Student: The target is a DUF4430 domain-containing protein from Clostridia, with this sequence: MDRKKTLGFAALFIVAVIAADYLQNGREMSVYNSRSLTAGAIKQEHLIVVVNRLYIPDKMDCAREIVRKCRENDFSNIRFSYDYGIPNELHAAIYLSEHDVKRGKPVFTLSYTVKGGTLTDYNIVDNPQEFELVIE

The starting minibinder has this sequence: GPEEEEMLAGIRQFEENEEEVHRYRRERRERRARSQGNQKADDKEILRLLRKIIAAAVRSAGPDDKEFVRAAEALADAIASAFGL

A model of the two together, with the target as the first chain:
Amino acid sequence: MDRKKTLGFAALFIVAVIAADYLQNGREMSVYNSRSLTAGAIKQEHLIVVVNRLYIPDKMDCAREIVRKCRENDFSNIRFSYDYGIPNELHAAIYLSEHDVKRGKPVFTLSYTVKGGTLTDYNIVDNPQEFELVIE
Amino acid sequence: GPEEEEMLAGIRQFEENEEEVHRYRRERRERRARSQGNQKADDKEILRLLRKIIAAAVRSAGPDDKEFVRAAEALADAIASAFGL
């Protein structure tokens, strides 16, 4: 194998690494769909989240980041209007890509709800210590 | 009577809340669509640049080398597939 061919294959390998890095780390998660449900004092936010990654190394870390983004209103593609009331329940289905949403195959789901049941004096922004995060 | 006034006020408040929910949902849908478009534009630009680099590598390494050209084409196809076109 001559030097030109070796350098050519090295260039292809570098392109593959750059592509993989972009697909795994260079894209932002987004909210594909969201729905607010209010029944009296219960205010639920239901999300479909697309992480835009090749894989999710740690589901609980991913879930914690999604909750943080909801609490801090830090999604790039959505701003929750807490003028309509701050939720006291979060529920999300998490997908790798938009394509997987259409196939109906979430990687996991999460629930962020008040410990010990429905205490509606709390909300996800002001009272994070009162909530528990569960993934399935 | 005052009971009727409370009932009518409740109906108006319900209708106002419903309009606000519809407005809020529409605004969220529109914002999501714009952001998804920006991500797709970024993906297309990155893909374009990667394809350009692959083409330059083919020109430099020798476009007559069948093994190399086949590898370059396979890589370009794999990347495009991973981007989900």

Where do they meet?

Tutor: Binder helices 2 and 3 cover a mostly hydrophobic target helix, from around Lys5 to Leu23, and the target's Arg27 just beyond it. Binder helix 1 lies near target Ile78. All structures and outcomes here are computed, with no experiment behind them. Each round modifies the parent, the best design so far.

Student: What does Glu20→His + Asp43→Leu do?

Tutor: It ranks far lower, with no reliable pose. In helix 2, Asp43 hydrogen-bonds to target Tyr22 and forms a salt bridge with target Arg27. Leucine can do neither, which probably matters more than changing Glu20, which only grazes target Tyr84.

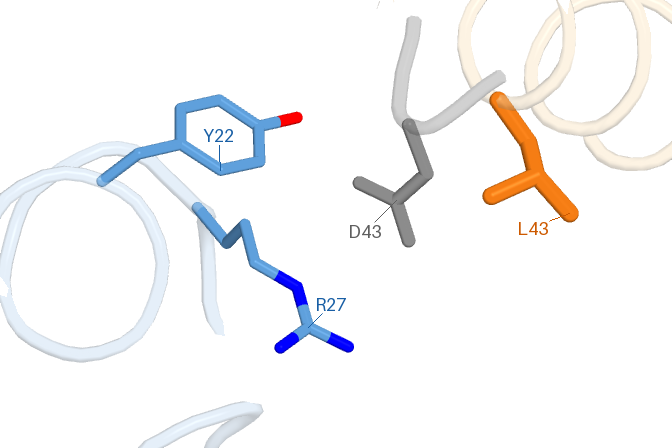
Asp43→Leu on the parent's pose near target Tyr22 and Arg27, with the old side chain gray, the new orange and target residues blue. The close-ups each come from a single predicted structure, whose polar contacts are dashed; the discussion ignores those that don't recur across predictions.

Student: And Asp42→Leu + Phe83→Arg?

Tutor: This is predicted to impair binding severely, and the binder cannot be placed confidently. Asp42 is peripheral, but Phe83 in helix 3 rests on target Tyr22 and Leu23. Arginine may suit that greasy patch poorly, especially beside the target's positive Arg27.

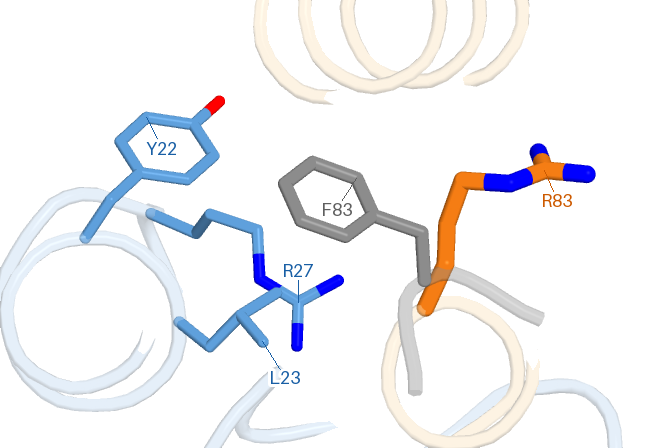
Phe83→Arg near target Tyr22, Leu23 and Arg27.

Student: What about Ala82→Gly + Phe83→Leu?

Tutor: The modelled interface improves, and this becomes the parent. Leu83 keeps the contacts with target Tyr22 and Leu23 and adds target Arg27, while position 82 stays marginal. Leucine may fit this corner better than a flat ring, though neither substitution is tested alone.

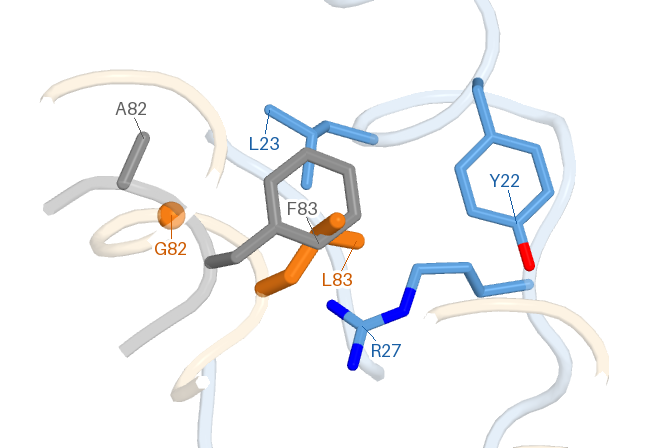
Phe83→Leu and Ala82→Gly beside target Tyr22, Leu23 and Arg27.

Student: How does Arg32→Asp + Ser35→Asn fare?

Tutor: It ranks about level, so the parent stays. Hydrogen bonds from Arg32 to the target's Tyr32 backbone and from loop residue Ser35 to target Ser76 give way to glancing contacts, suggesting that they contribute little.

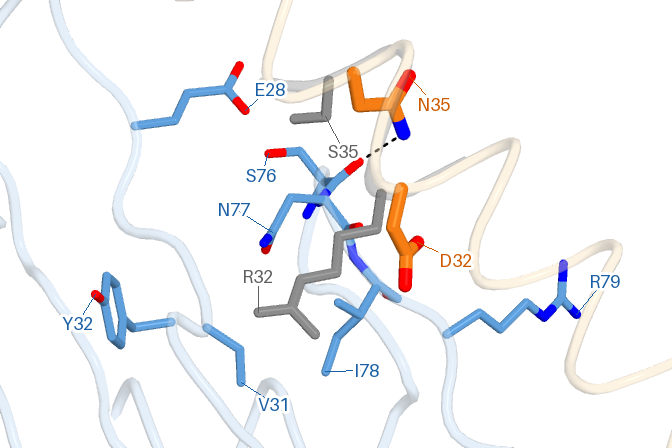
Arg32→Asp and Ser35→Asn near target Tyr32, Ser76 and Asn77.

Student: And Phe68→Lys + Ala72→Val?

Tutor: That pair is far inferior by the score and yields no dependable pose. In helix 3, Phe68 covers target Gly8, Phe9 and Leu12, and Ala72 also meets that leucine. Burying a charge, crowding the alanine's space, or both could be responsible.

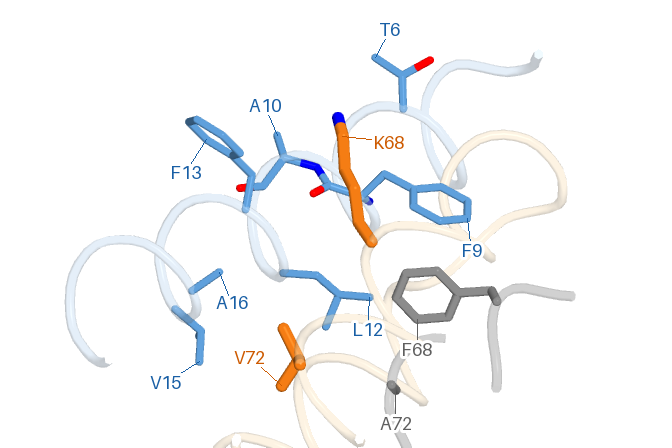
Phe68→Lys and Ala72→Val on the parent's pose near target Phe9 and Leu12.

Student: What comes of Arg28→Met + Phe68→Val?

Tutor: The ranking hardly moves, and the parent stays. In a shifted pose, Met28 keeps target Ile78 and adds target Arg79, while Val68 meets target Lys5 and Phe9. Position 68 apparently can manage without a ring.

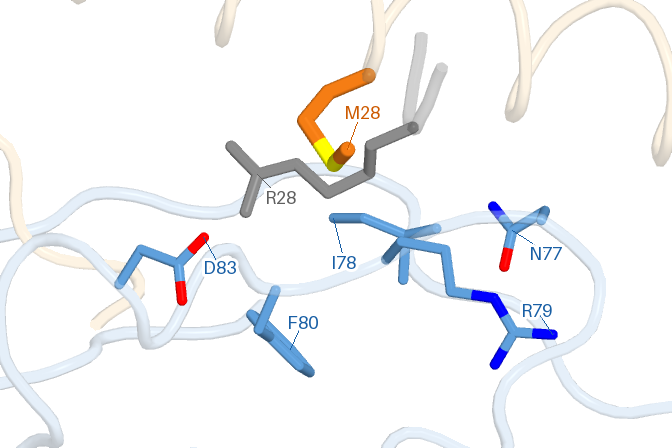
Arg28→Met near target Ile78 and Arg79.

Student: And Ile46→Val + Ala71→Val?

Tutor: Predicted binding is essentially unchanged, so neither is kept. Position 46 still touches target Tyr22, and position 71 target Phe9. Both seem to tolerate modest changes in hydrophobic size.

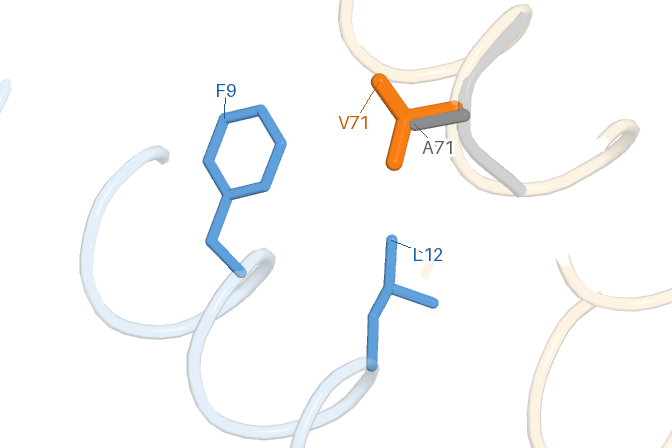
Ala71→Val beside target Phe9 and Leu12.

Student: What about Tyr24→Gln + Arg28→Tyr?

Tutor: It is comparable by the score and is not carried forward. Tyr24's packing and backbone hydrogen bonds around target Arg79 and Phe80 are exchanged for Gln24's hydrogen bonds to target Ser81 and Asp83. Tyr28 retains target Ile78. This part of helix 1 looks permissive.

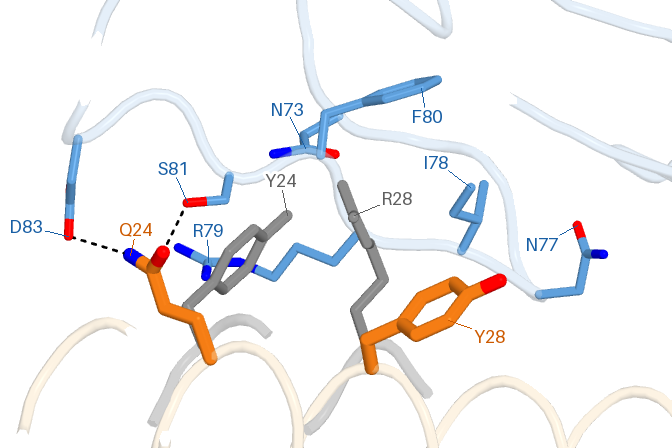
Tyr24→Gln and Arg28→Tyr near target Ile78, Ser81 and Asp83.

Student: How about Arg28→Phe + Phe68→Arg?

Tutor: The modelled interface deteriorates sharply. The pose moves, Phe28 finds no stable partner, and Arg68 keeps only target Gly8. The binder's Asp65 also loses its salt bridge to target Lys5. Alongside the lysine and valine variants, this suggests that position 68 needs to stay nonpolar.

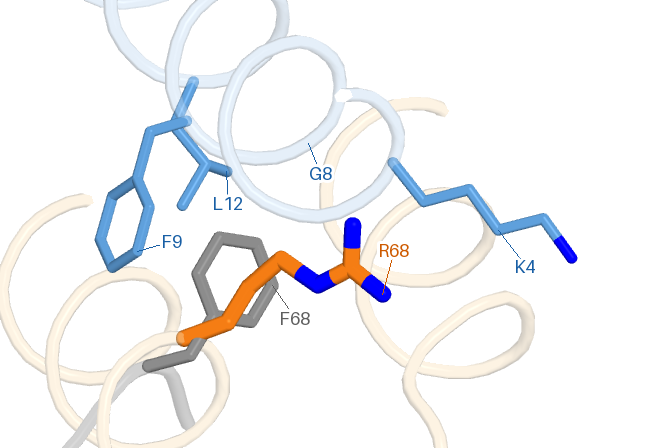
Phe68→Arg near target Gly8, Phe9 and Leu12.

Student: And Ile46→Phe + Leu50→Tyr?

Tutor: It ranks much lower. Phe46 adds target Ala19, while Tyr50 trades that residue for target Ile18. The binder shifts, gaining helix 1 contacts but separating Ile53 from target Val15 and Ile54 from target Leu12. Two rings may be too bulky for helix 2 to lie flush.

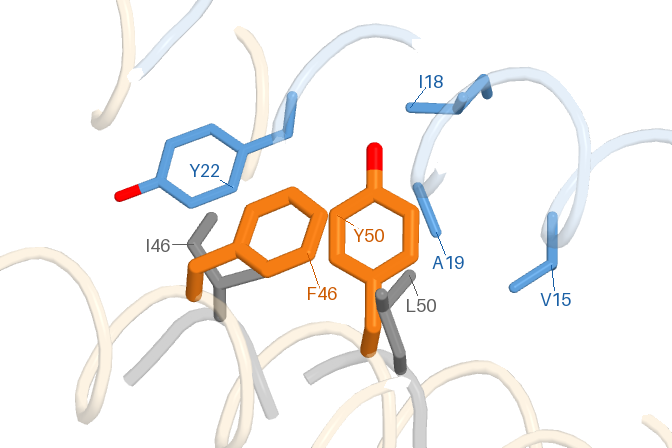
Ile46→Phe and Leu50→Tyr beside target Val15, Ile18, Ala19 and Tyr22.

Student: What does Arg32→Lys + Ser35→Ala do?

Tutor: The modelled interface holds steady, and the parent stays. Lys32 preserves the bond to the target's Tyr32 backbone, while Ala35 touches target Asn77 instead of bonding to target Ser76. Again, the binder's serine seems dispensable.

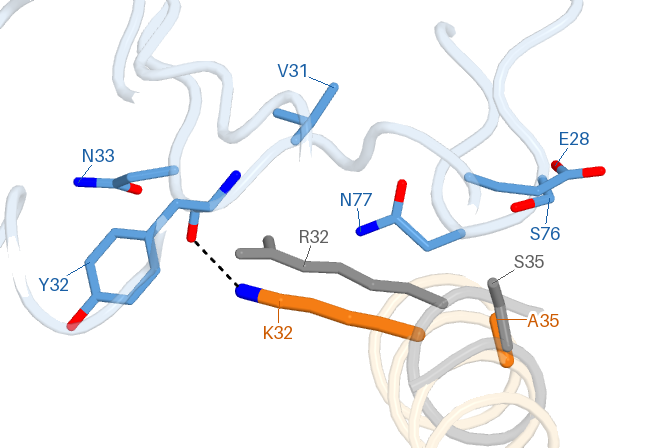
Arg32→Lys and Ser35→Ala near target Tyr32, Ser76 and Asn77.

Student: And Val21→Tyr + Ile79→Trp?

Tutor: Together they are predicted to impair binding greatly. Tyr21 reaches target Ile18 where valine had no lasting contact, and Trp79 in helix 3 extends from target Ala19 to target Tyr22 and Leu23. These added contacts don't explain the loss.

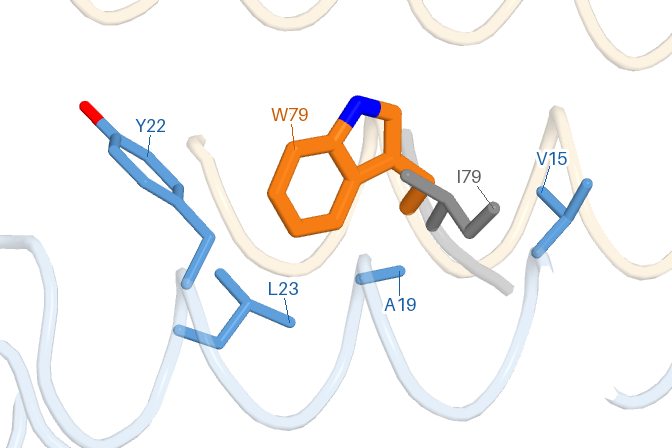
Ile79→Trp beside target Ala19, Tyr22 and Leu23.

Student: What about Ala61→Lys + Ile79→Trp?

Tutor: It ranks far lower, with no trustworthy pose. Ala61 only brushes target Lys4 and Gly8, though lysine there could meet repulsion. Both rounds with Trp79 fare badly, suggesting that it is too large opposite target Ala19, but neither isolates it.

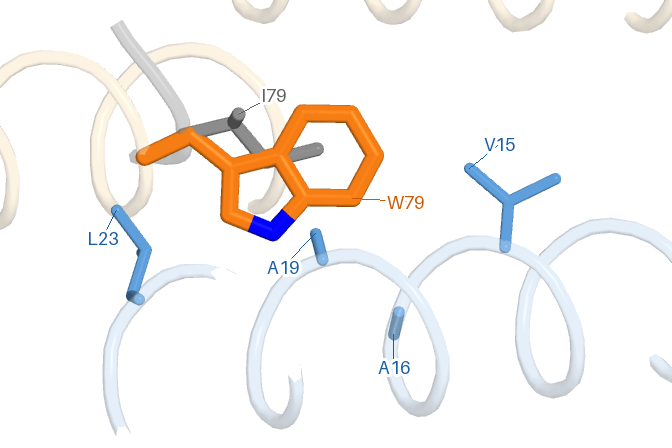
Ile79→Trp near target Val15, Ala16, Ala19 and Leu23.

Student: How does Arg28→Phe + Asp43→Glu fare?

Tutor: By the score, it is far inferior. Glu43 keeps aspartate's bonds to target Tyr22 and Arg27, and Phe28 adds target Val31 and Asn33. Despite other gains, the binder's Gln39 loses target Tyr22, Arg27 and Glu28. That may be the cost, and either substitution could cause it.

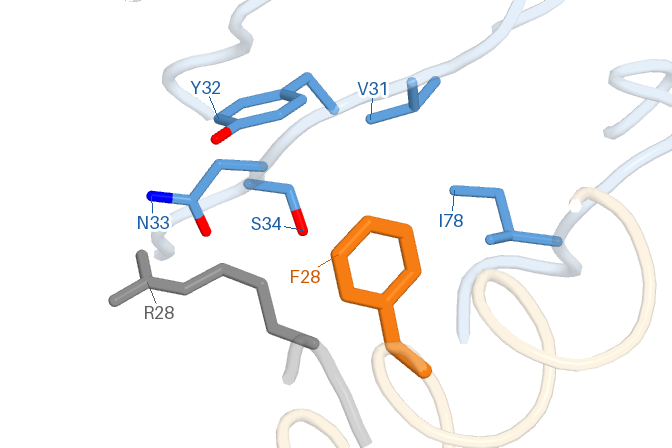
Arg28→Phe near target Val31, Asn33 and Ile78, with the parent laid onto the new pose.

Student: And Ile53→Glu + Leu83→Trp?

Tutor: The modelled interface deteriorates badly. Glu53 scarcely reaches target Val15, where isoleucine sat, and Trp83 loses leucine's hold on target Tyr22, Leu23 and Arg27. Charge on a nonpolar face and excess bulk are both plausible causes.

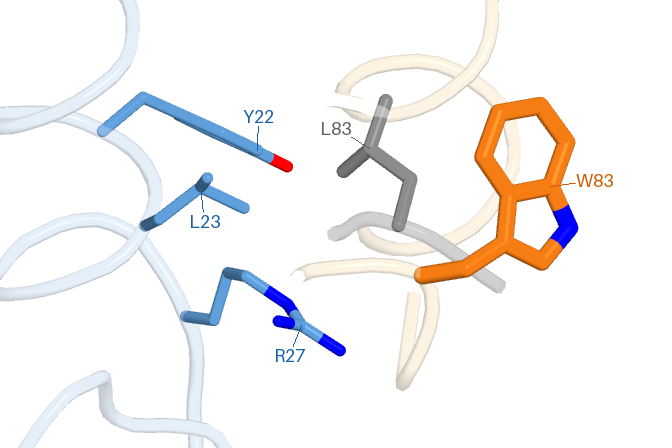
Leu83→Trp near target Tyr22, Leu23 and Arg27.

Student: What comes of Val21→Arg + Arg31→His?

Tutor: It ranks alongside the parent and is not kept. Arg21 gains target Tyr84, while His31 removes a like-charge pairing with target Arg79 and bonds to the target's Ser76 backbone. The contacts don't explain why no benefit follows.

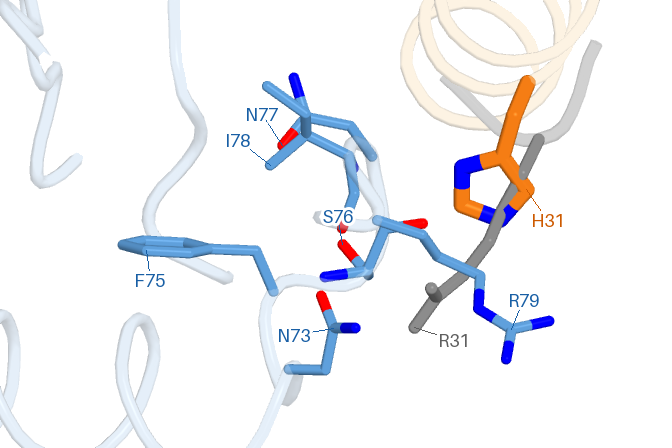
Arg31→His near target Ser76, Asn77 and Arg79.

Student: And Arg25→Phe + Ser60→Ile?

Tutor: This is predicted to improve binding and becomes the parent. Arg25 had no regular partner, whereas Phe25 lies against target Ile18 and Tyr22. Ser60 only skimmed target Lys4, whereas Ile60 meets target Leu7. The pose shifts, bringing the binder's Met7, Arg28 and Arg32 to target Lys4, Gly26 and Glu28, respectively, though Gln39 loses its bond to target Tyr22. Covering more hydrophobic surface probably helps, with credit going to the pair.

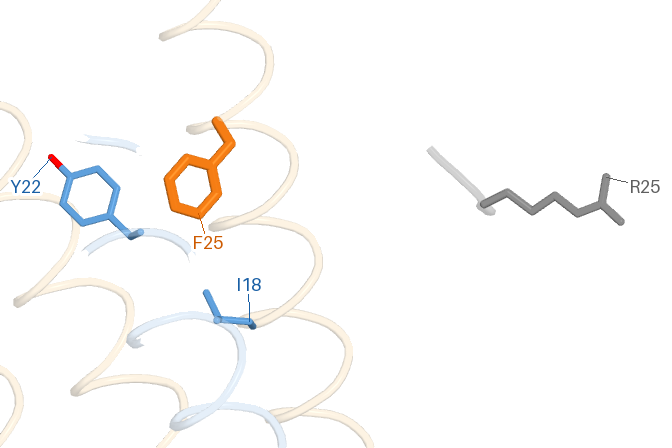
Arg25→Phe beside target Ile18 and Tyr22, with the parent laid onto the new pose.

Student: What about Arg28→Val + Ile54→Pro?

Tutor: It ranks far lower than the new parent. Val28 loses arginine's contacts with target Tyr22 and Gly26, and Pro54 keeps target Leu12 but loses target Val15. Contacts with target Lys5 and Phe9 also fall away, perhaps because proline, lacking a backbone NH, distorts helix 2.

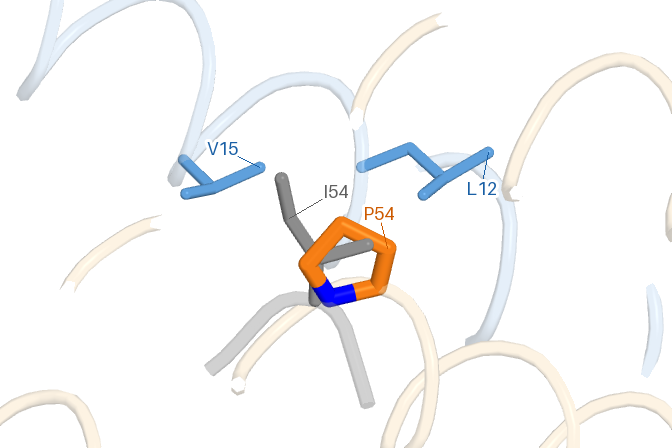
Ile54→Pro beside target Leu12 and Val15.

Student: Which design ranks highest overall?

Tutor: The one carrying Arg25→Phe + Ser60→Ile + Ala82→Gly + Phe83→Leu. It is far superior to the start by the score, with a confidently predicted interface: GPEEEEMLAGIRQFEENEEEVHRYFRERRERRARSQGNQKADDKEILRLLRKIIAAAVRIAGPDDKEFVRAAEALADAIASGLGL

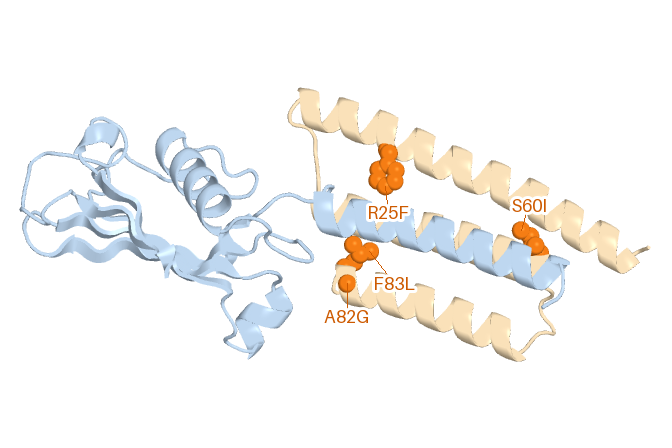
The final complex, with the target pale blue, the binder pale orange and side chains that differ from the start as orange spheres.

Student: What does this target want from a binder?

Tutor: The predictions favor a snug hydrophobic cradle around the target helix. Binder Leu50, Ile53, Ile54, Phe68, Leu75 and Ile79 line it, with Phe25, Ile60 and Leu83 extending its edges. Polar side chains secure the ends: Asp65 and Glu67 pair with target Lys5, Asp43 with target Tyr22 and Arg27, and Gln39 with the target's Glu28 backbone.

Modest nonpolar changes at binder positions 46, 68 and 71 appear tolerated, while reworking contacts around target Ile78 offers little. Judging from paired substitutions, the predictions favor keeping Asp43 and avoiding charge at 53, 68 and 83, tryptophan at 79 and 83, rings at 46 and 50 together, and proline within helix 2.